The starting design was a helical minibinder of 67 residues, and it had no well-defined position on its target, a FIST domain-containing protein from Halobacteria.

Starting design: MKLVEIIREKIKKKYGKHYAEIFDYYYEEAKNSGKEIDFKELFEEMYDQSHDPAMREMAEEFIKELN

Target: MSADKRAEFLAGERTDDVALFLADSFVSNESIADYGESVPGGTLLIVSGDTGRSVFQKATGMEAMGFAKQAMGTEGDIAADLSAADCPEGDHDVEFIFAFAEEQNEEVGGLYGEGDVIHAYAYCACGTAFSHKWVAGER

Every structure and every effect on binding described here was computed rather than measured. Each mutant was made from, and compared with, the best design up to that point, called the working design. Mutations were always in the binder.

The first mutant, His18 to Met in helix 2 with Ala54 to Ser in helix 4, was inferior by the score. One site became greasier and the other more polar, but neither parent nor mutant could be placed reliably on the target, so no contact explained the decline.

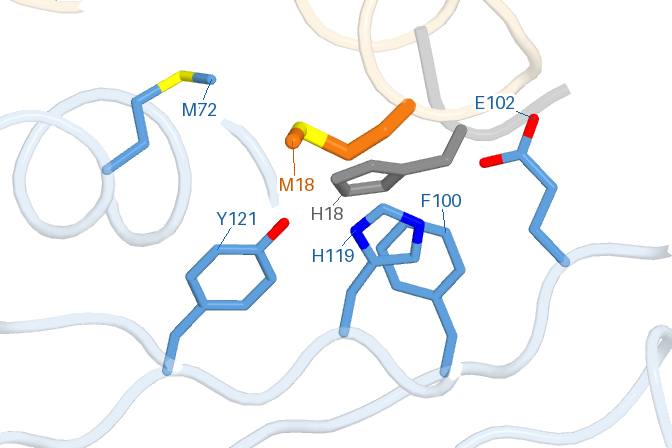
His18 to Met, with the old side chain in gray, the new one in orange, and target residues including Met72, Phe100 and His119 in blue. The close-ups each come from a single predicted structure, whose polar contacts are dashed; the discussion ignores those that don't recur across predictions.

Gln49 to Ala in helix 3, together with Ser50 to Met in the following loop, was expected to give a weaker binder. Two side chains capable of hydrogen bonding were removed, though the binder's position remained too uncertain to say whether they had partners.

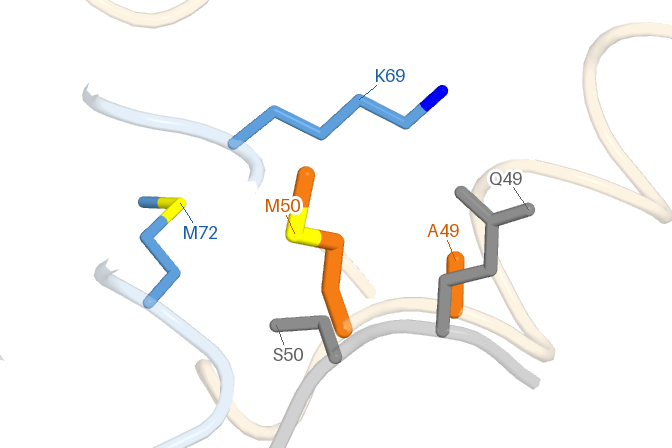
Gln49 to Ala and Ser50 to Met, shown with target Lys69 and Met72.

The next mutant combined Lys17 to Leu, Glu21 to Phe and Tyr25 to Gln in helix 2 with His51 to Gln in the loop, and was inferior by the score. Trading two charges for hydrophobic groups did not help this combination settle on a site.

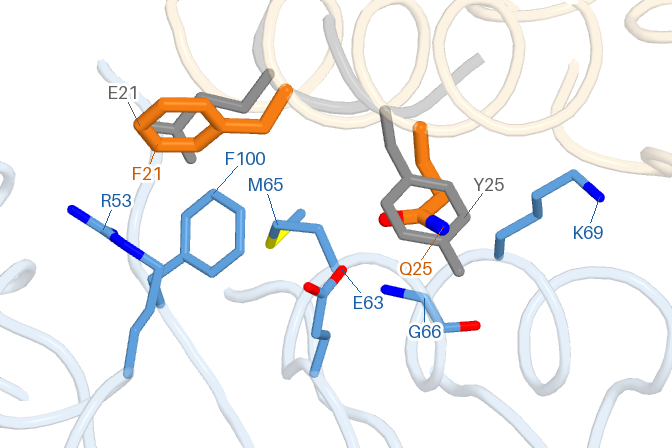
Tyr25 to Gln and Glu21 to Phe, with target residues including Glu63, Met65 and Lys69.

His51 to Ala alone left the score about level. The imidazole ring seemed dispensable at this stage, when the binder still lacked a definite placement.

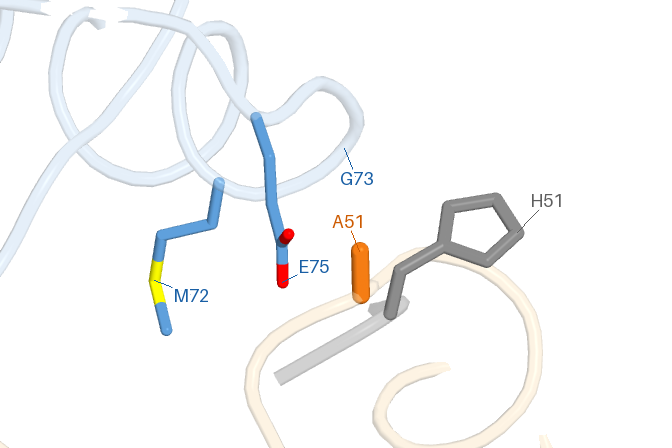
His51 to Ala, shown with target Met72, Gly73 and Glu75.

His18 to Phe, Glu28 to Gln, His51 to Lys and Met55 to Leu together made little difference to predicted binding. These mutations spanned helix 2, the loop and helix 4, yet no clear interface emerged.

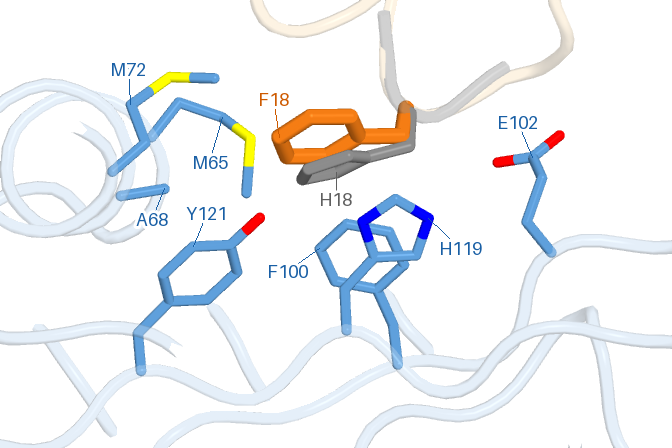
His18 to Phe, with target residues including Met65, Met72 and Phe100.

Pairing Gln49 to Leu with His51 to Ala gave a mutant comparable to the start by the score. It did adopt a recognizable position: Leu49 grazed target Lys69, Met72 and Gly73, and Ala51 formed a main-chain hydrogen bond with the backbone of target Met72. With no gain to show, it was not kept.

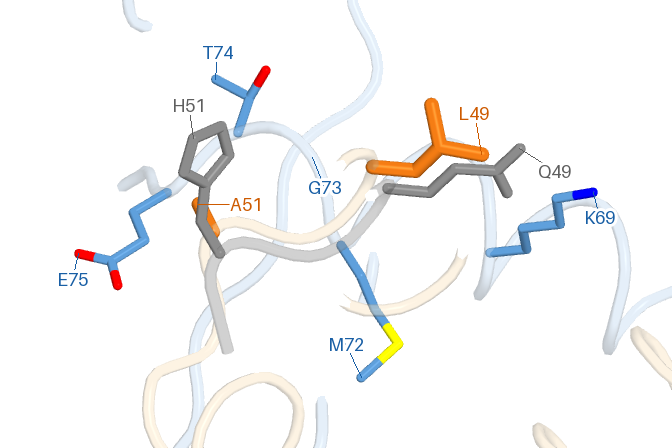
Gln49 to Leu and His51 to Ala, with target Lys69 and Met72 through Glu75.

A mutant carrying Tyr19 to Pro, Tyr26 to Pro, Glu29 to Ile and His51 to Leu was expected to be a weaker binder. It offered no dependable contacts to inspect, but proline lacks the amide hydrogen that a helix needs, and two of them may have distorted helix 2.

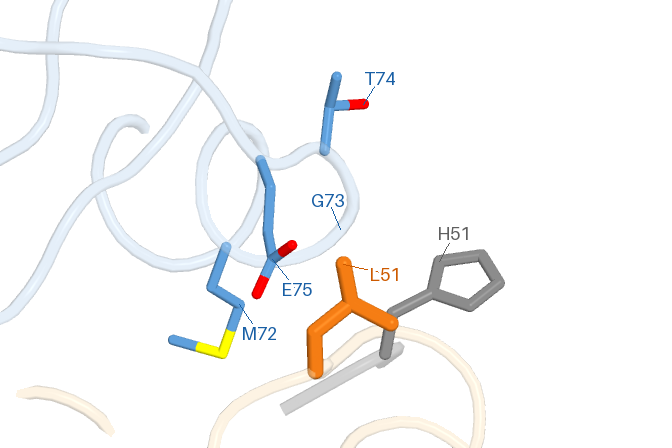
His51 to Leu, shown with target Met72 through Glu75.

His18 to Phe, Gln49 to Asn, Ala54 to Val and Glu57 to Arg produced a mutant far superior by the score, and it became the working design. The binder now had a defined seat. Phe18 nestled among target Met65, Ala68, Met72, Phe100, His119 and Tyr121, a largely nonpolar and aromatic pocket well suited to a phenyl ring, while its backbone hydrogen-bonded to target Glu102. On helix 4, Val54 rested against target Val108 and Tyr112, and Arg57 hydrogen-bonded to the backbone of that same valine. Asn49 only brushed the surface.

Phe18 looked like the anchor, but it had appeared earlier in different company without benefit. The gain therefore belonged to the combination, perhaps because it secured two helices at once.

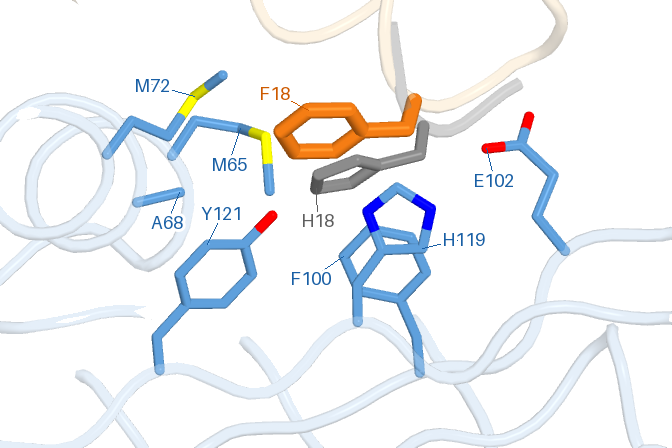
His18 to Phe among target Met65, Ala68, Met72, Phe100, Glu102, His119 and Tyr121.

On this new background, Ser50 to Thr was inferior by the score. Both residues lay against target Met72, so the contacts did not explain the difference. Threonine's branched side chain may have fitted the loop less comfortably.

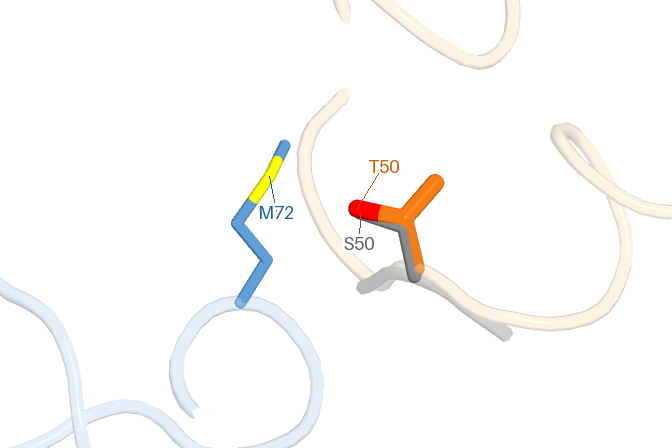
Ser50 to Thr beside target Met72.

With Phe18 to Ser and Ser50 to Met, the design was expected to be a much weaker binder, and its defined placement vanished. Serine is too small and polar to fill the pocket as Phe18 had, which was the likeliest cause, although the longer side chain at position 50 could also have crowded target Met72.

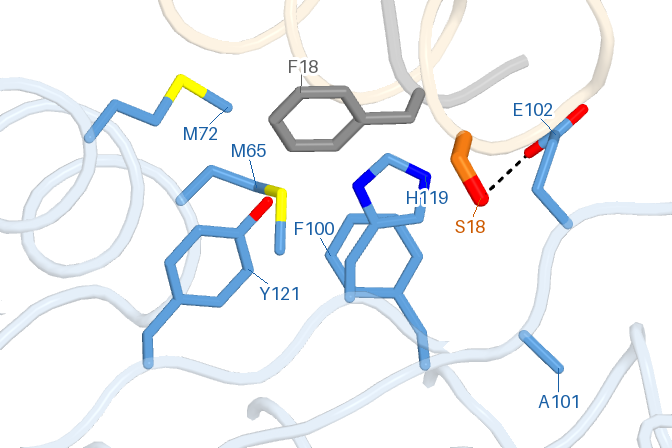
Phe18 to Ser, with target residues including Met65, Met72, Phe100 and Tyr121.

Lys17 to Arg, Tyr26 to Asp, His51 to Glu and Val54 to Trp made the next mutant far inferior by the score. In the working design, Lys17 had hydrogen-bonded to target Thr15 and Glu102, Tyr26 had leaned on target Lys69, His51 had bonded to the backbone of target Met72 and Gly73, and Val54 had met target Val108 and Tyr112. The mutant could no longer be positioned reliably. Losing the tyrosine ring or forcing in a bulky tryptophan might each have contributed.

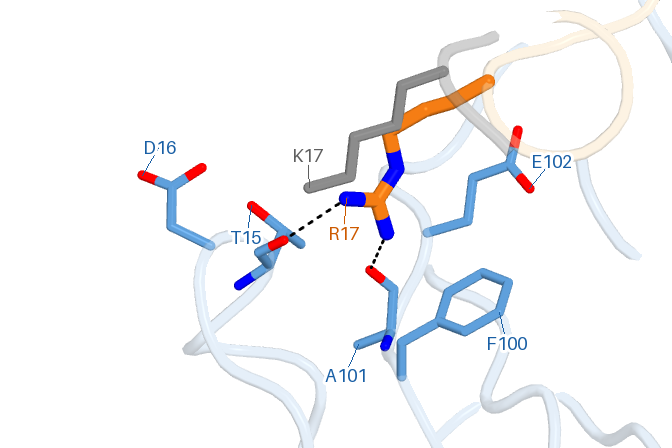
Lys17 to Arg, with target residues including Thr15, Asp16 and Glu102.

Gly16 to Asn with Asp52 to Ile, both in loops, was expected to yield a far weaker binder. Gly16 had only skimmed target Glu102 and Asn105, whereas Asp52 had lain against target Met72 and formed a salt bridge with target Lys133. Isoleucine cannot supply that charge, a plausible reason why the mutant found no settled position, though the loss of glycine's flexibility could not be excluded.

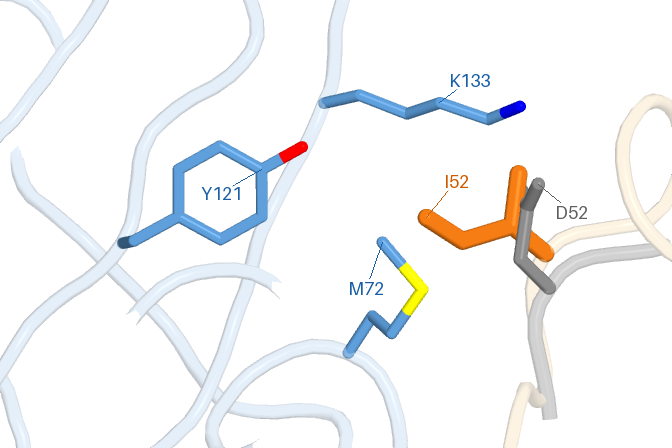
Asp52 to Ile, shown with target Met72, Tyr121 and Lys133.

The combination of Gly16 to Tyr, Tyr26 to Pro, Glu29 to Lys and Ser50 to Gln was greatly inferior by the score and left no clear interface. Target Lys69 had been held by both the ring of Tyr26 and a salt bridge from Glu29. A helix-breaking proline and a reversed charge probably undid that arrangement, while the two enlarged loop residues may have added strain.

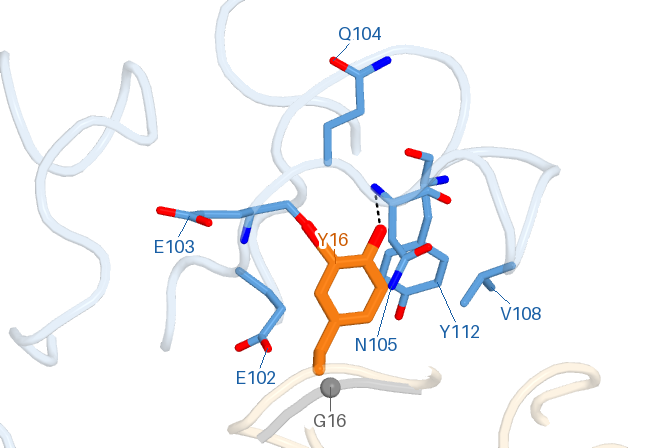
Gly16 to Tyr, with target residues including Glu102, Asn105 and Tyr112.

Pro53 to Asp, alone in helix 4, was expected to make a much stronger binder and was carried forward. The proline had made no consistent contact, but the aspartate formed a salt bridge with target Lys133, already the partner of binder Asp52. A second carboxylate beside that lysine was the likely benefit. Elsewhere, Phe18 gained packing against target Glu102, while Lys17 lost its hydrogen bonds to target Thr15 and Glu102, and Ser50 eased away from target Met72. Those losses were evidently affordable.

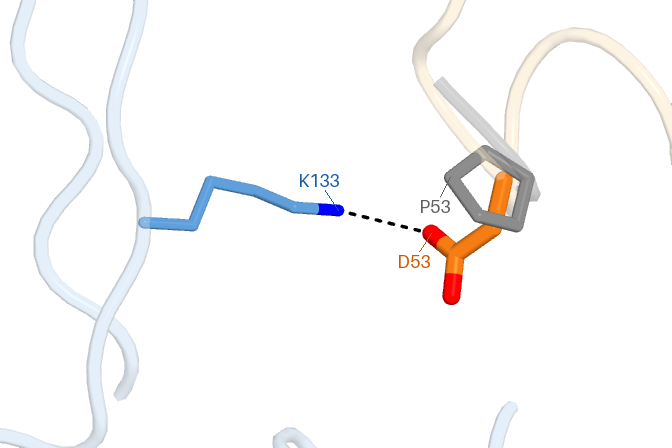
Pro53 to Asp beside target Lys133.

Asn49 to Leu with His51 to Ala was superior by the score, and both mutations joined the working design. Leu49, like the asparagine, made only glancing contact with target Lys69, Met72 and Gly73. Ala51 gave up the histidine's contacts with target Gly73 but kept the main-chain bond to target Met72, and binder Ile22 gained packing against that methionine. The benefit may have come from slightly better seating, or from leucine's preference for helices. The same two residues had brought no gain in the starting design, so their value seemed to depend on the rest of the interface.

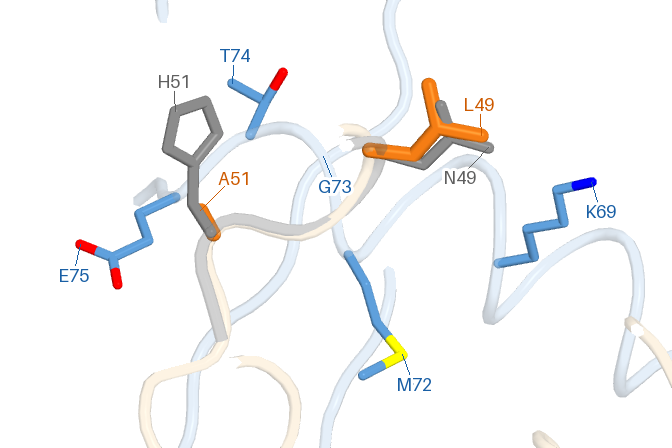
Asn49 to Leu and His51 to Ala, with target Lys69 and Met72 through Glu75.

Leu49 to Asn with Ser50 to Thr was expected to give a weaker binder. Thr50 gained a hydrogen bond to the backbone of target Met72, which serine had only brushed, but Asn49 retained just a light touch on target Gly73, and binder Ile22 lost its packing against target Lys69. The new bond apparently did not compensate, and threonine had also been unfavorable at this position on its own.

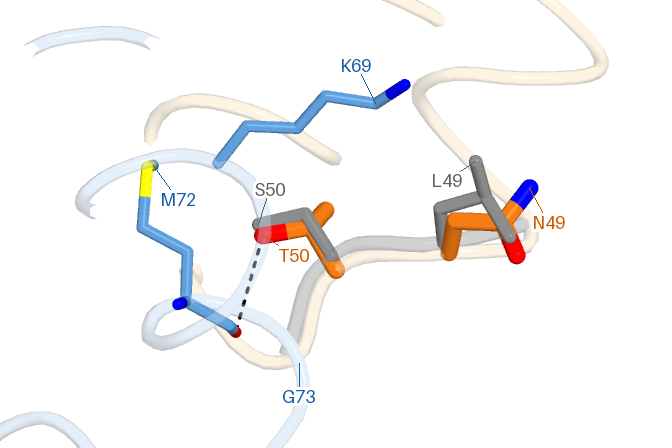
Leu49 to Asn and Ser50 to Thr, with target Lys69, Met72 and Gly73.

The best design overall thus carried His18 to Phe, Gln49 to Leu, His51 to Ala, Pro53 to Asp, Ala54 to Val and Glu57 to Arg. It had a confidently modelled interface and was expected to be a far stronger binder than the start.

Final design: MKLVEIIREKIKKKYGKFYAEIFDYYYEEAKNSGKEIDFKELFEEMYDLSADDVMRRMAEEFIKELN

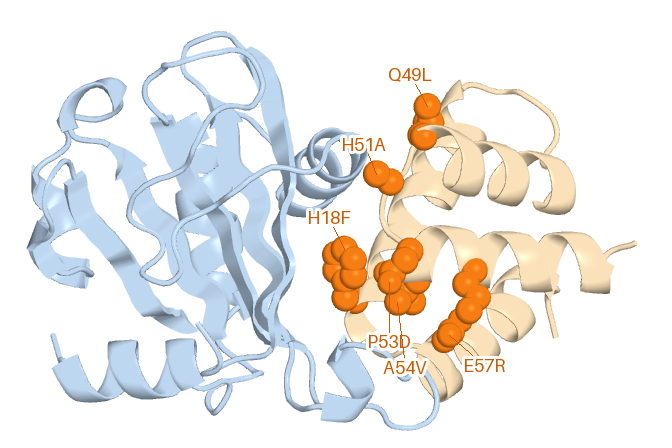
The final complex, with the target in pale blue, the binder in pale orange, and side chains that differ from the start as orange spheres.

Against this target, the predictions favored a binder that engaged with both helix 2 and helix 4. On helix 2, that meant an aromatic Phe18 in the pocket around target Met65, Met72 and Phe100, supported by hydrophobic Ile22 and by Tyr19, which hydrogen-bonded to target Tyr112. The rings of Tyr25 and Tyr26 and the negative charge of Glu29 surrounded target Lys69. In and just before helix 4, the favored pattern was an acidic pair, Asp52 and Asp53, facing target Lys133, with compact, nonpolar Val54 and hydrogen-bonding Arg57 at target Val108, and Met55 against target Met72. Leading into that stretch, Leu49, a small Ser50 and Ala51 were preferred. The predictions disfavored threonine at position 50 and, on the evidence of combined mutations only, a small polar residue at 18, prolines in helix 2, a bulky residue at 54, and loss of the negative charge at 29 or 52.